# Reading a nanobody's grip on a glutaredoxin-domain helix face

The starting design is a nanobody that lays all three of its binding loops across one face of its target, a glutaredoxin domain-containing protein from Candidatus Marinimicrobia. Mostly greasy and aromatic side chains cover a groove between target helices, with the third loop reaching toward a neighboring target loop. Structures and binding outcomes alike are computed from models of the two proteins together, not measured.

Target: MKHLEIYTAEWCAVCLALKKMLEHEKIPYTEIDVTKKDNYKEFLYEKTGYWGTPGIVLDDKPLRGGFPELARLIHQGYFREKKED

Starting binder: QVQLQESGGGLVQAGGSLRLSCAASERDLSLYFIGWFRQGPGKEREFAAAIFWYVGVTYYADSVKGRFTISRDNDKNTVYLQMNSLKPDDTAVYYCAADSLYTLNGDDFLKDFAYWGQGTQVTVSS

The predicted pose of the binder on its target:
Amino acid sequence: MKHLEIYTAEWCAVCLALKKMLEHEKIPYTEIDVTKKDNYKEFLYEKTGYWGTPGIVLDDKPLRGGFPELARLIHQGYFREKKED
Amino acid sequence: QVQLQESGGGLVQAGGSLRLSCAASERDLSLYFIGWFRQGPGKEREFAAAIFWYVGVTYYADSVKGRFTISRDNDKNTVYLQMNSLKPDDTAVYYCAADSLYTLNGDDFLKDFAYWGQGTQVTVSS
Repeated sequence: MKHLEIYTAEWCAVCLALKKMLEHEKIPYTEIDVTKKDNYKEFLYEKTGYWGTPGIVLDDKPLRGGFPELARLIHQGYFREKKED
Repeated sequence: QVQLQESGGGLVQAGGSLRLSCAASERDLSLYFIGWFRQGPGKEREFAAAIFWYVGVTYYADSVKGRFTISRDNDKNTVYLQMNSLKPDDTAVYYCAADSLYTLNGDDFLKDFAYWGQGTQVTVSS
């Protein structure tokens, strides 16, 4: 249900922190690397609403607030599995 | 509004080791990058090392990779910089610095942080 896409680049040091956070929390994500895209800023704006990396799309919608908001959701347990009962 | 207090600076012979500490006043460091910048005599301040608190991801300047190790103690809200194989060129004032995801300027990431300590002098004699 929670489908996470992240838009990254090789020059994006903050993107390393994001990926490690997602991997540590075992949150599946799709990575879209924009390193080699001409006009990557326009591509990012169209897909994410922001001109730079990291870009965040959650459940097919650009995440307002970007990485800070995603980190807040992760920290608050938004992606944790619900217990069966 | 984070306060940062460095300690552990001093004089050391080339080839020696020194451990710097930085205690942070913030109650919740989860979304913080904390690390060290340094400024040598007549030089611009430069990044040395940082750690993302949440998962412990580390970043190092090329000039210190393999010699310096950054680490953290969650219980003490403290970051450490273990400096080994010190060279005279490592002589500098070392500043603890911090930035959060909420204050982060992506263009200045690992170039400038939002909060700064007072600095501690490290002198490496030949």

Numbering simply runs along each chain, not by an antibody scheme. In the binder's first loop, L31 rests on the target's A71 and F33 on its A17. The second loop supplies F52, Y54, V55, V57 and Y59, which cover the target helix from L16 to E25. The third loop sets L101 and Y102 near the target's F67 and P68, and L104 and F109 against its V14. Each candidate below alters the working design, which is replaced only when a candidate is predicted to bind better.

## The second loop along the target helix

The first candidate carries four swaps: F to L at position 33, Y to L at 54, V to T at 55 and V to L at 57. Adding them to the binder should make binding much weaker, and the model no longer finds a dependable placement. Before the change, Y54 covers the target's M21 and E25 and hydrogen-bonds to E25, while V55 and V57 sit along K20, H24 and L16. Leucine cannot make Y54's hydrogen bond, which probably contributes, though four swaps at once hide each one's share. The working design stands.

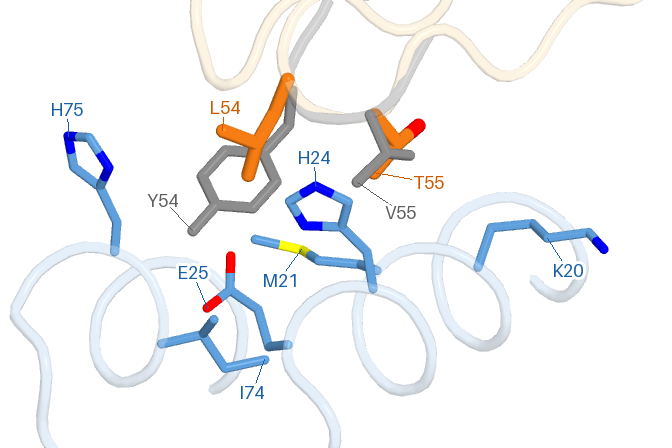
Close-up of Y54L and V55T laid onto the earlier design's pose, old side chains gray, new ones orange, and target residues including M21, H24 and E25 blue. Dashes in these pictures mark polar contacts in a single prediction; only those that persist from model to model count as bonds in the text.

The next candidate combines F to L at position 52, V to I at 57, L to G at 101 and L to Q at 104. Predicted affinity for the target after these swaps: sharply reduced, again with no trustworthy pose. In the working design, F52 covers the target's A17 and M21, L101 meets F67 and P68, and L104 touches V14. Glycine has no side chain to fill L101's place, and glutamine brings polarity to a greasy contact. Lost packing is the likely reason, but the swaps cannot be separated. Nothing is carried forward.

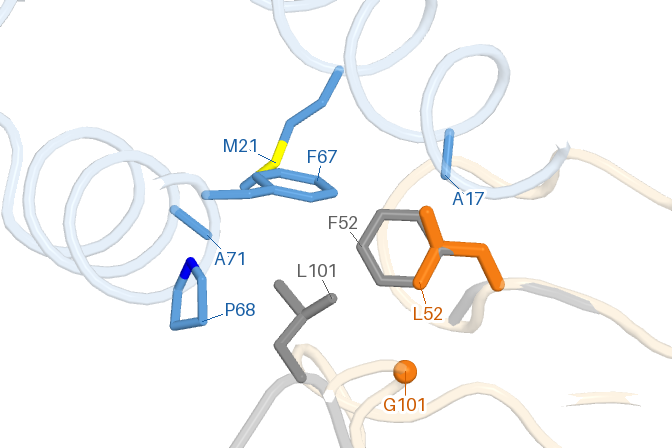
Close-up of L101G and F52L laid onto the earlier design's pose, with the target's A17, M21, F67, P68 and A71.

## Around the target's A71 and P68

Now come L to Y at position 31 and K to G at 111. For this variant, the interface with the target is predicted to bind worse. L31 rests on the target's A71; its tyrosine replacement leans on M21 instead, and the binder's F52 loses its own contact with M21. K111, in the third loop, has no steady target contact before or after. The contacts do not show which swap is responsible. The working design is kept.

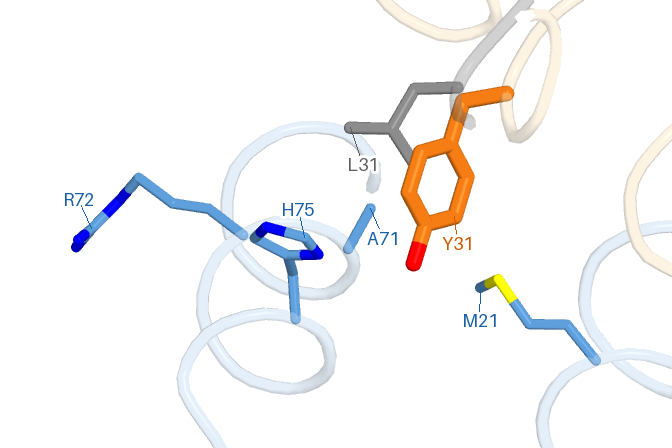
Close-up of L31Y, with the target's M21, A71, R72 and H75.

Another candidate takes L to A at position 31, L to I at 101, Y to N at 102 and F to Y at 109. Adding these to the binder should make binding much weaker, and the modeled pose cannot be relied on. Originally L31 meets the target's A71, L101 and Y102 share P68, and F109 covers A13 and V14. Alanine and asparagine are both smaller than what they replace, so lost greasy surface may explain part of the drop. The swaps are dropped together.

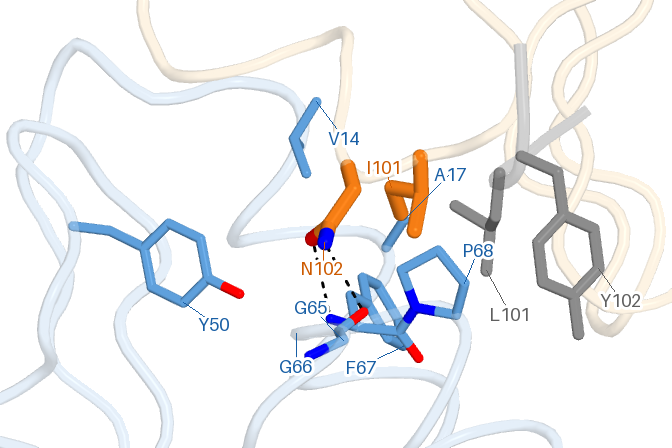
Close-up of L101I and Y102N, with target residues including V14, F67 and P68.

The following candidate has L to F at position 31, V to L at 55, Y to D at 59 and Y to F at 102. Predicted affinity after the swaps: greatly reduced, with the placement left uncertain. Y59, at the end of the second loop, packs against the target's A13 and L16, and its side chain hydrogen-bonds to the backbone of A13 and A17. Aspartate is shorter, charged and not aromatic, so it probably replaces that contact poorly. The other three swaps may matter too. The working design is unchanged.

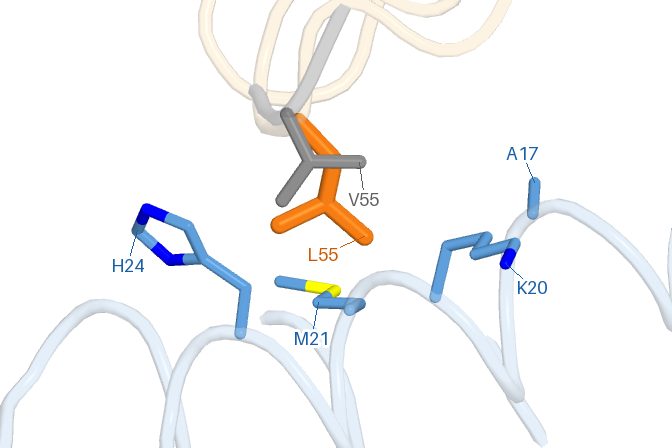
Close-up of V55L laid onto the earlier design's pose, with the target's A17, K20, M21 and H24.

Position 59 changes again, this time Y to F, alongside V to L at 55 and L to P at 101. For this variant, the interface is predicted to bind far worse, and no pose earns confidence. Phenylalanine keeps the ring of Y59 but lacks the hydroxyl, so the side-chain hydrogen bonds to the target's A13 and A17 backbone cannot form. That is a plausible cause, although V55 sits on K20 and H24, L101 on F67 and P68, and both change here as well. None of it is kept.

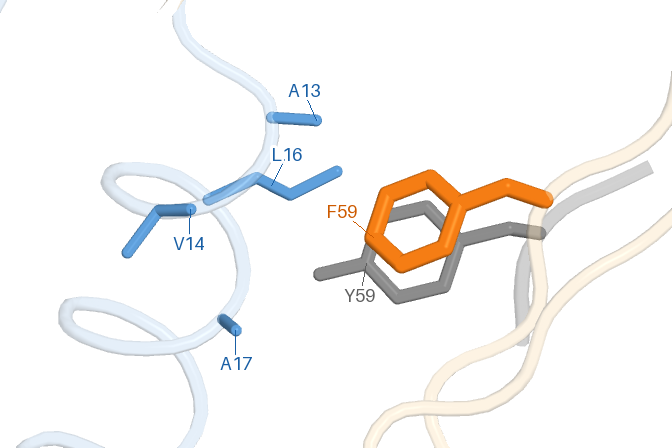
Close-up of Y59F, with the target's A13, V14, L16 and A17.

## The first and third loops together

The next four swaps are L to Y at position 31, D to V at 99, Y to D at 102 and L to R at 110. Adding them to the binder should make binding tighter. Y31 now spans the target's M21 and A71, while D102 keeps only a faint touch on P68. The binder's D107, itself unaltered, gains contact with C12, a hydrogen bond to W11 and a backbone-to-backbone one with A13. F52 gives up M21. The new D107 contacts may explain the gain, but no single swap can claim it. All four join the working design.

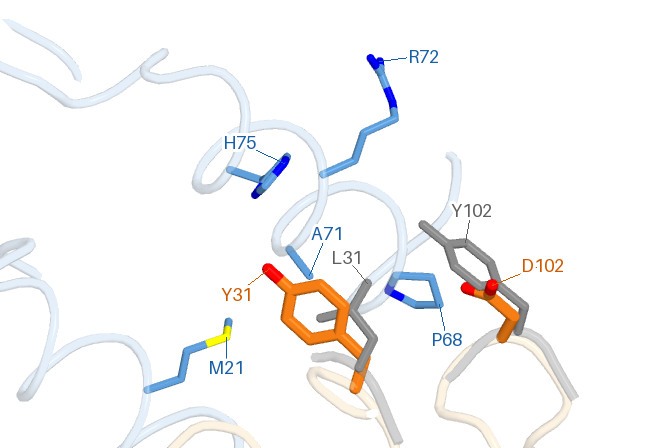
Close-up of L31Y and Y102D, with the target's M21, P68, A71, R72 and H75.

From there, Y returns to L at position 31, with L to I at 101 and A to N at 114. Predicted affinity for the target after the swaps: improved. L31 trades the target's M21 for H75 while keeping A71, and I101 holds F67 and P68 just as leucine did. N114 has no steady target contact, nor did A114. Isoleucine is similar in size and greasiness, which fits the preserved packing but does not explain the gain. These three swaps are carried forward.

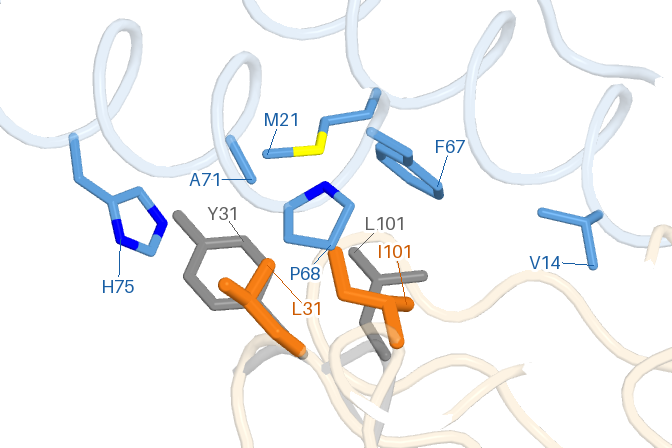
Close-up of L101I and Y31L, with target residues including M21, F67, P68, A71 and H75.

Four third-loop swaps follow: I to V at position 101, G to R at 106, D to K at 107 and R to G at 110. For this variant, the interface is predicted to bind far worse. D107 had hydrogen-bonded to the target's W11 and T53, packed on C12, and paired backbone to backbone with A13 and V14; K107 keeps none of this. V101 still covers F67 and P68 and adds V14. Swapping an acid for a longer, positively charged side chain probably disrupts the D107 site, though G106 and R110 also lose their faint contacts. The working design stays put.

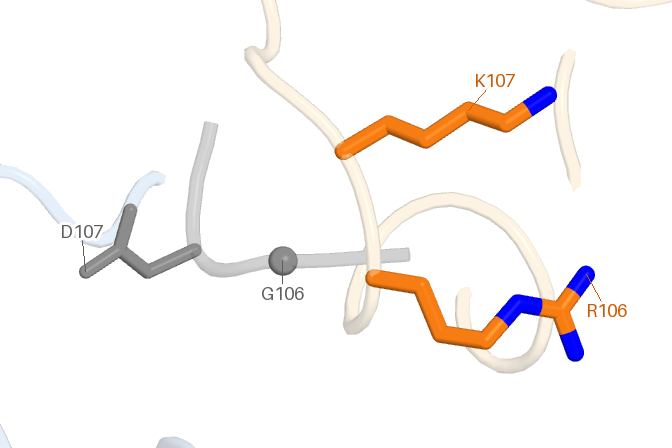
Close-up of D107K and G106R, with the old binder laid onto the new pose and no target residue close enough to be drawn.

## The aromatic cluster over A17

Here the swaps are S to G at position 30, F to S at 52 and F to M at 109. Adding them to the binder should make binding much weaker, with no firm pose to examine. F52 now covers the target's A17 and F67, F109 covers A13 and V14, and S30 only grazes H75. Serine is small and polar, so it likely leaves F52's greasy site poorly filled. How much the F109 change adds is unclear. All three swaps are set aside.

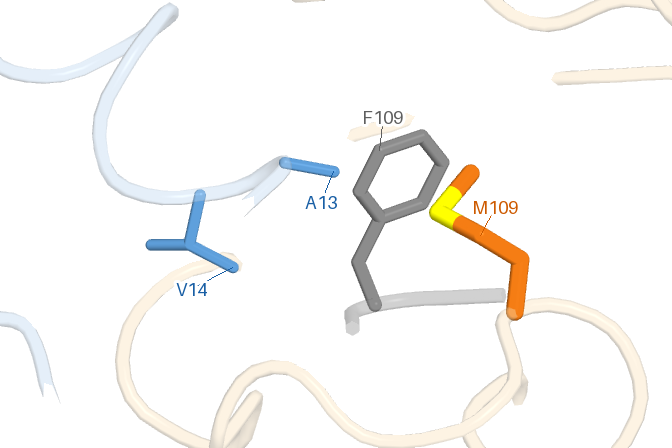
Close-up of F109M laid onto the earlier design's pose, with the target's A13 and V14.

The next set is F to H at position 33, Y to N at 59, I to W at 101 and G to Y at 106. Predicted affinity after the swaps: greatly reduced, and the placement is unreliable. F33 sits on the target's A17, Y59 anchors to A13 and A17, and I101 fits against F67 and P68. G106 lies lightly beside V14 and T53. Two much bulkier side chains in the third loop may crowd the interface, while N59 is smaller than the tyrosine it replaces. The design before it remains in use.

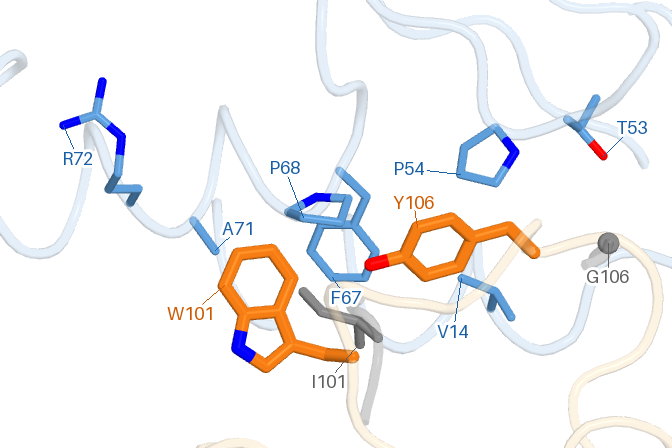
Close-up of I101W and G106Y laid onto the earlier design's pose, with target residues including V14, T53, F67 and P68.

This candidate brings L to F at position 31, F to I at 52 and Y to V at 54. For this variant, the interface is predicted to bind far worse, without a settled pose. Y54 had packed on the target's M21, E25 and H75 and hydrogen-bonded to E25. Valine is smaller and cannot make that bond, a likely loss. F52 and L31 change at the same time, so the blame stays shared. The swaps go no further.

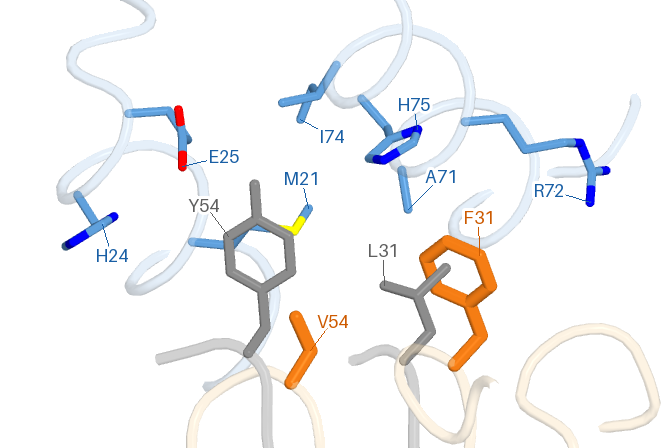
Close-up of Y54V and L31F, with target residues including M21, E25, A71 and H75.

A gentler-looking set is F to V at position 33, Y to F at 54 and D to E at 102. Adding these to the binder should still make binding much weaker, and the model is unsure where the binder sits. F54 retains an aromatic ring but not the hydroxyl, so the hydrogen bond to the target's E25 is unavailable. V33 also offers less surface to A17 than phenylalanine. Either could contribute; D102 barely reaches P68 to begin with. The working design holds.

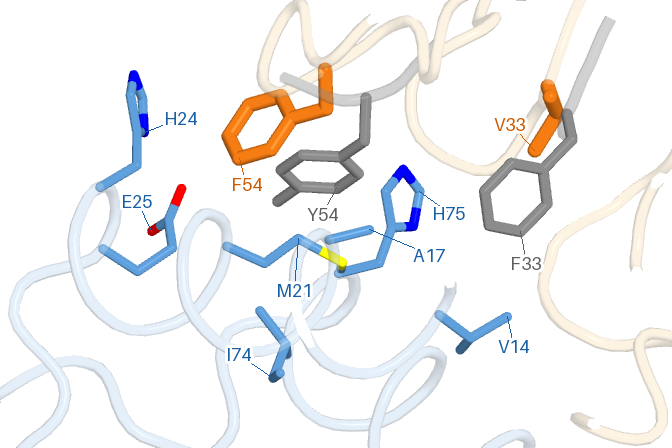
Close-up of Y54F and F33V, with target residues including A17, M21, E25 and H75.

## From the first loop to the rim of the third

L to Y at position 31 returns, now paired with T to D at 103. Predicted affinity for the target after the swaps: improved. Y31 again covers the target's M21 and A71, where L31 had met A71 and H75. Position 103 has no steady target contact with either residue. Tyrosine's larger surface over M21 may help, but the aspartate's contribution cannot be ruled out. Both swaps enter the working design.

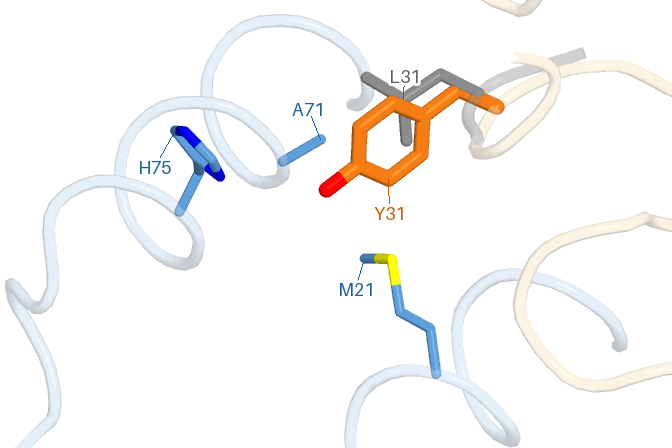
Close-up of L31Y, with the target's M21, A71 and H75.

Three swaps in the first two loops come next: F to Y at position 33, F to I at 52 and V to L at 55. For this variant, the interface is predicted to bind far worse, with no convincing pose. F33 rests on the target's A17, F52 on A17 and F67, and V55 on K20 and H24. Y33 adds a polar hydroxyl where the contact is greasy, and I52 gives up an aromatic ring; either may hurt. The swaps are not retained.

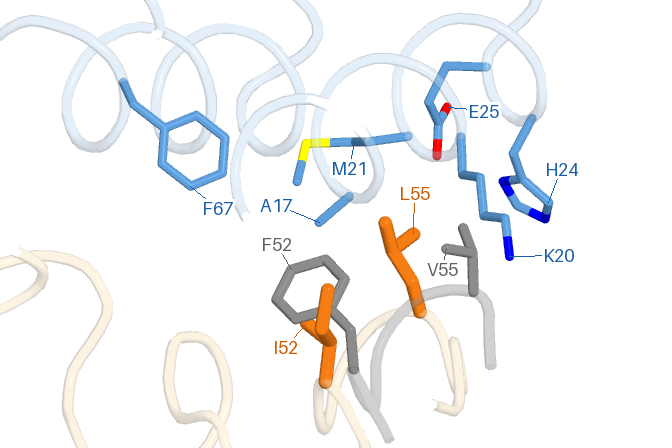
Close-up of V55L and F52I, with target residues including A17, K20, M21, H24 and F67.

Out on the third loop, the swaps are S to T at position 100 and N to Q at 105. Adding them to the binder should make binding no different. Neither position has a steady contact with the target before or after, and both replacements remain polar, which fits the flat result. The working design is left as it was.

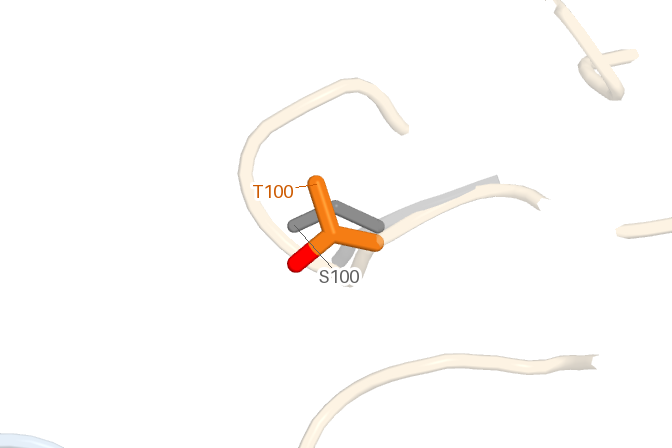
Close-up of S100T, with no target residue close enough to be drawn.

## The finished interface

The best design is therefore the one that gained Y31 and D103 together, and it is predicted to bind far better than the starting binder. It differs from the start by Y31, V99, I101, D102, D103, R110 and N114.

Final binder: QVQLQESGGGLVQAGGSLRLSCAASERDLSYYFIGWFRQGPGKEREFAAAIFWYVGVTYYADSVKGRFTISRDNDKNTVYLQMNSLKPDDTAVYYCAAVSIDDLNGDDFRKDFNYWGQGTQVTVSS

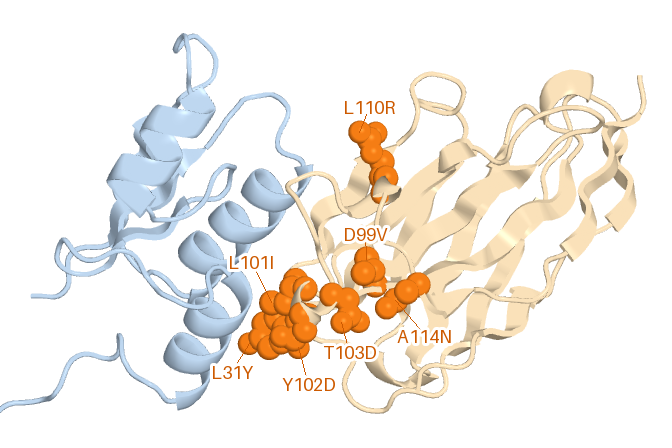
The whole final complex, target pale blue and binder pale orange, with the side chains that differ from the start as orange spheres.

## What this target wants from a binder

The predictions favor a greasy, aromatic surface over the target's helices, pinned by a few hydrogen bonds. F33 and F52 cover A17, and every candidate that changes either is predicted to do much worse, always alongside other swaps. Y54 and Y59 appear to need both ring and hydroxyl: Y54 bonds to E25, Y59 to the backbone of A13 and A17, and even phenylalanine appears only in failing sets. V55 and V57 are best left alone on present evidence.

In the third loop, position 101 suits a mid-sized greasy side chain against F67 and P68; glycine, proline and tryptophan all appear in much weaker candidates. L104 and F109 supply greasy contact near V14, and D107 looks valuable beside W11, C12 and T53, where a positive charge is best avoided. Position 31 is more forgiving: leucine and tyrosine both occur in improved designs, and tyrosine's value seems to depend on its companions. Because swaps always came in groups, these are leanings to test one change at a time, not settled rules.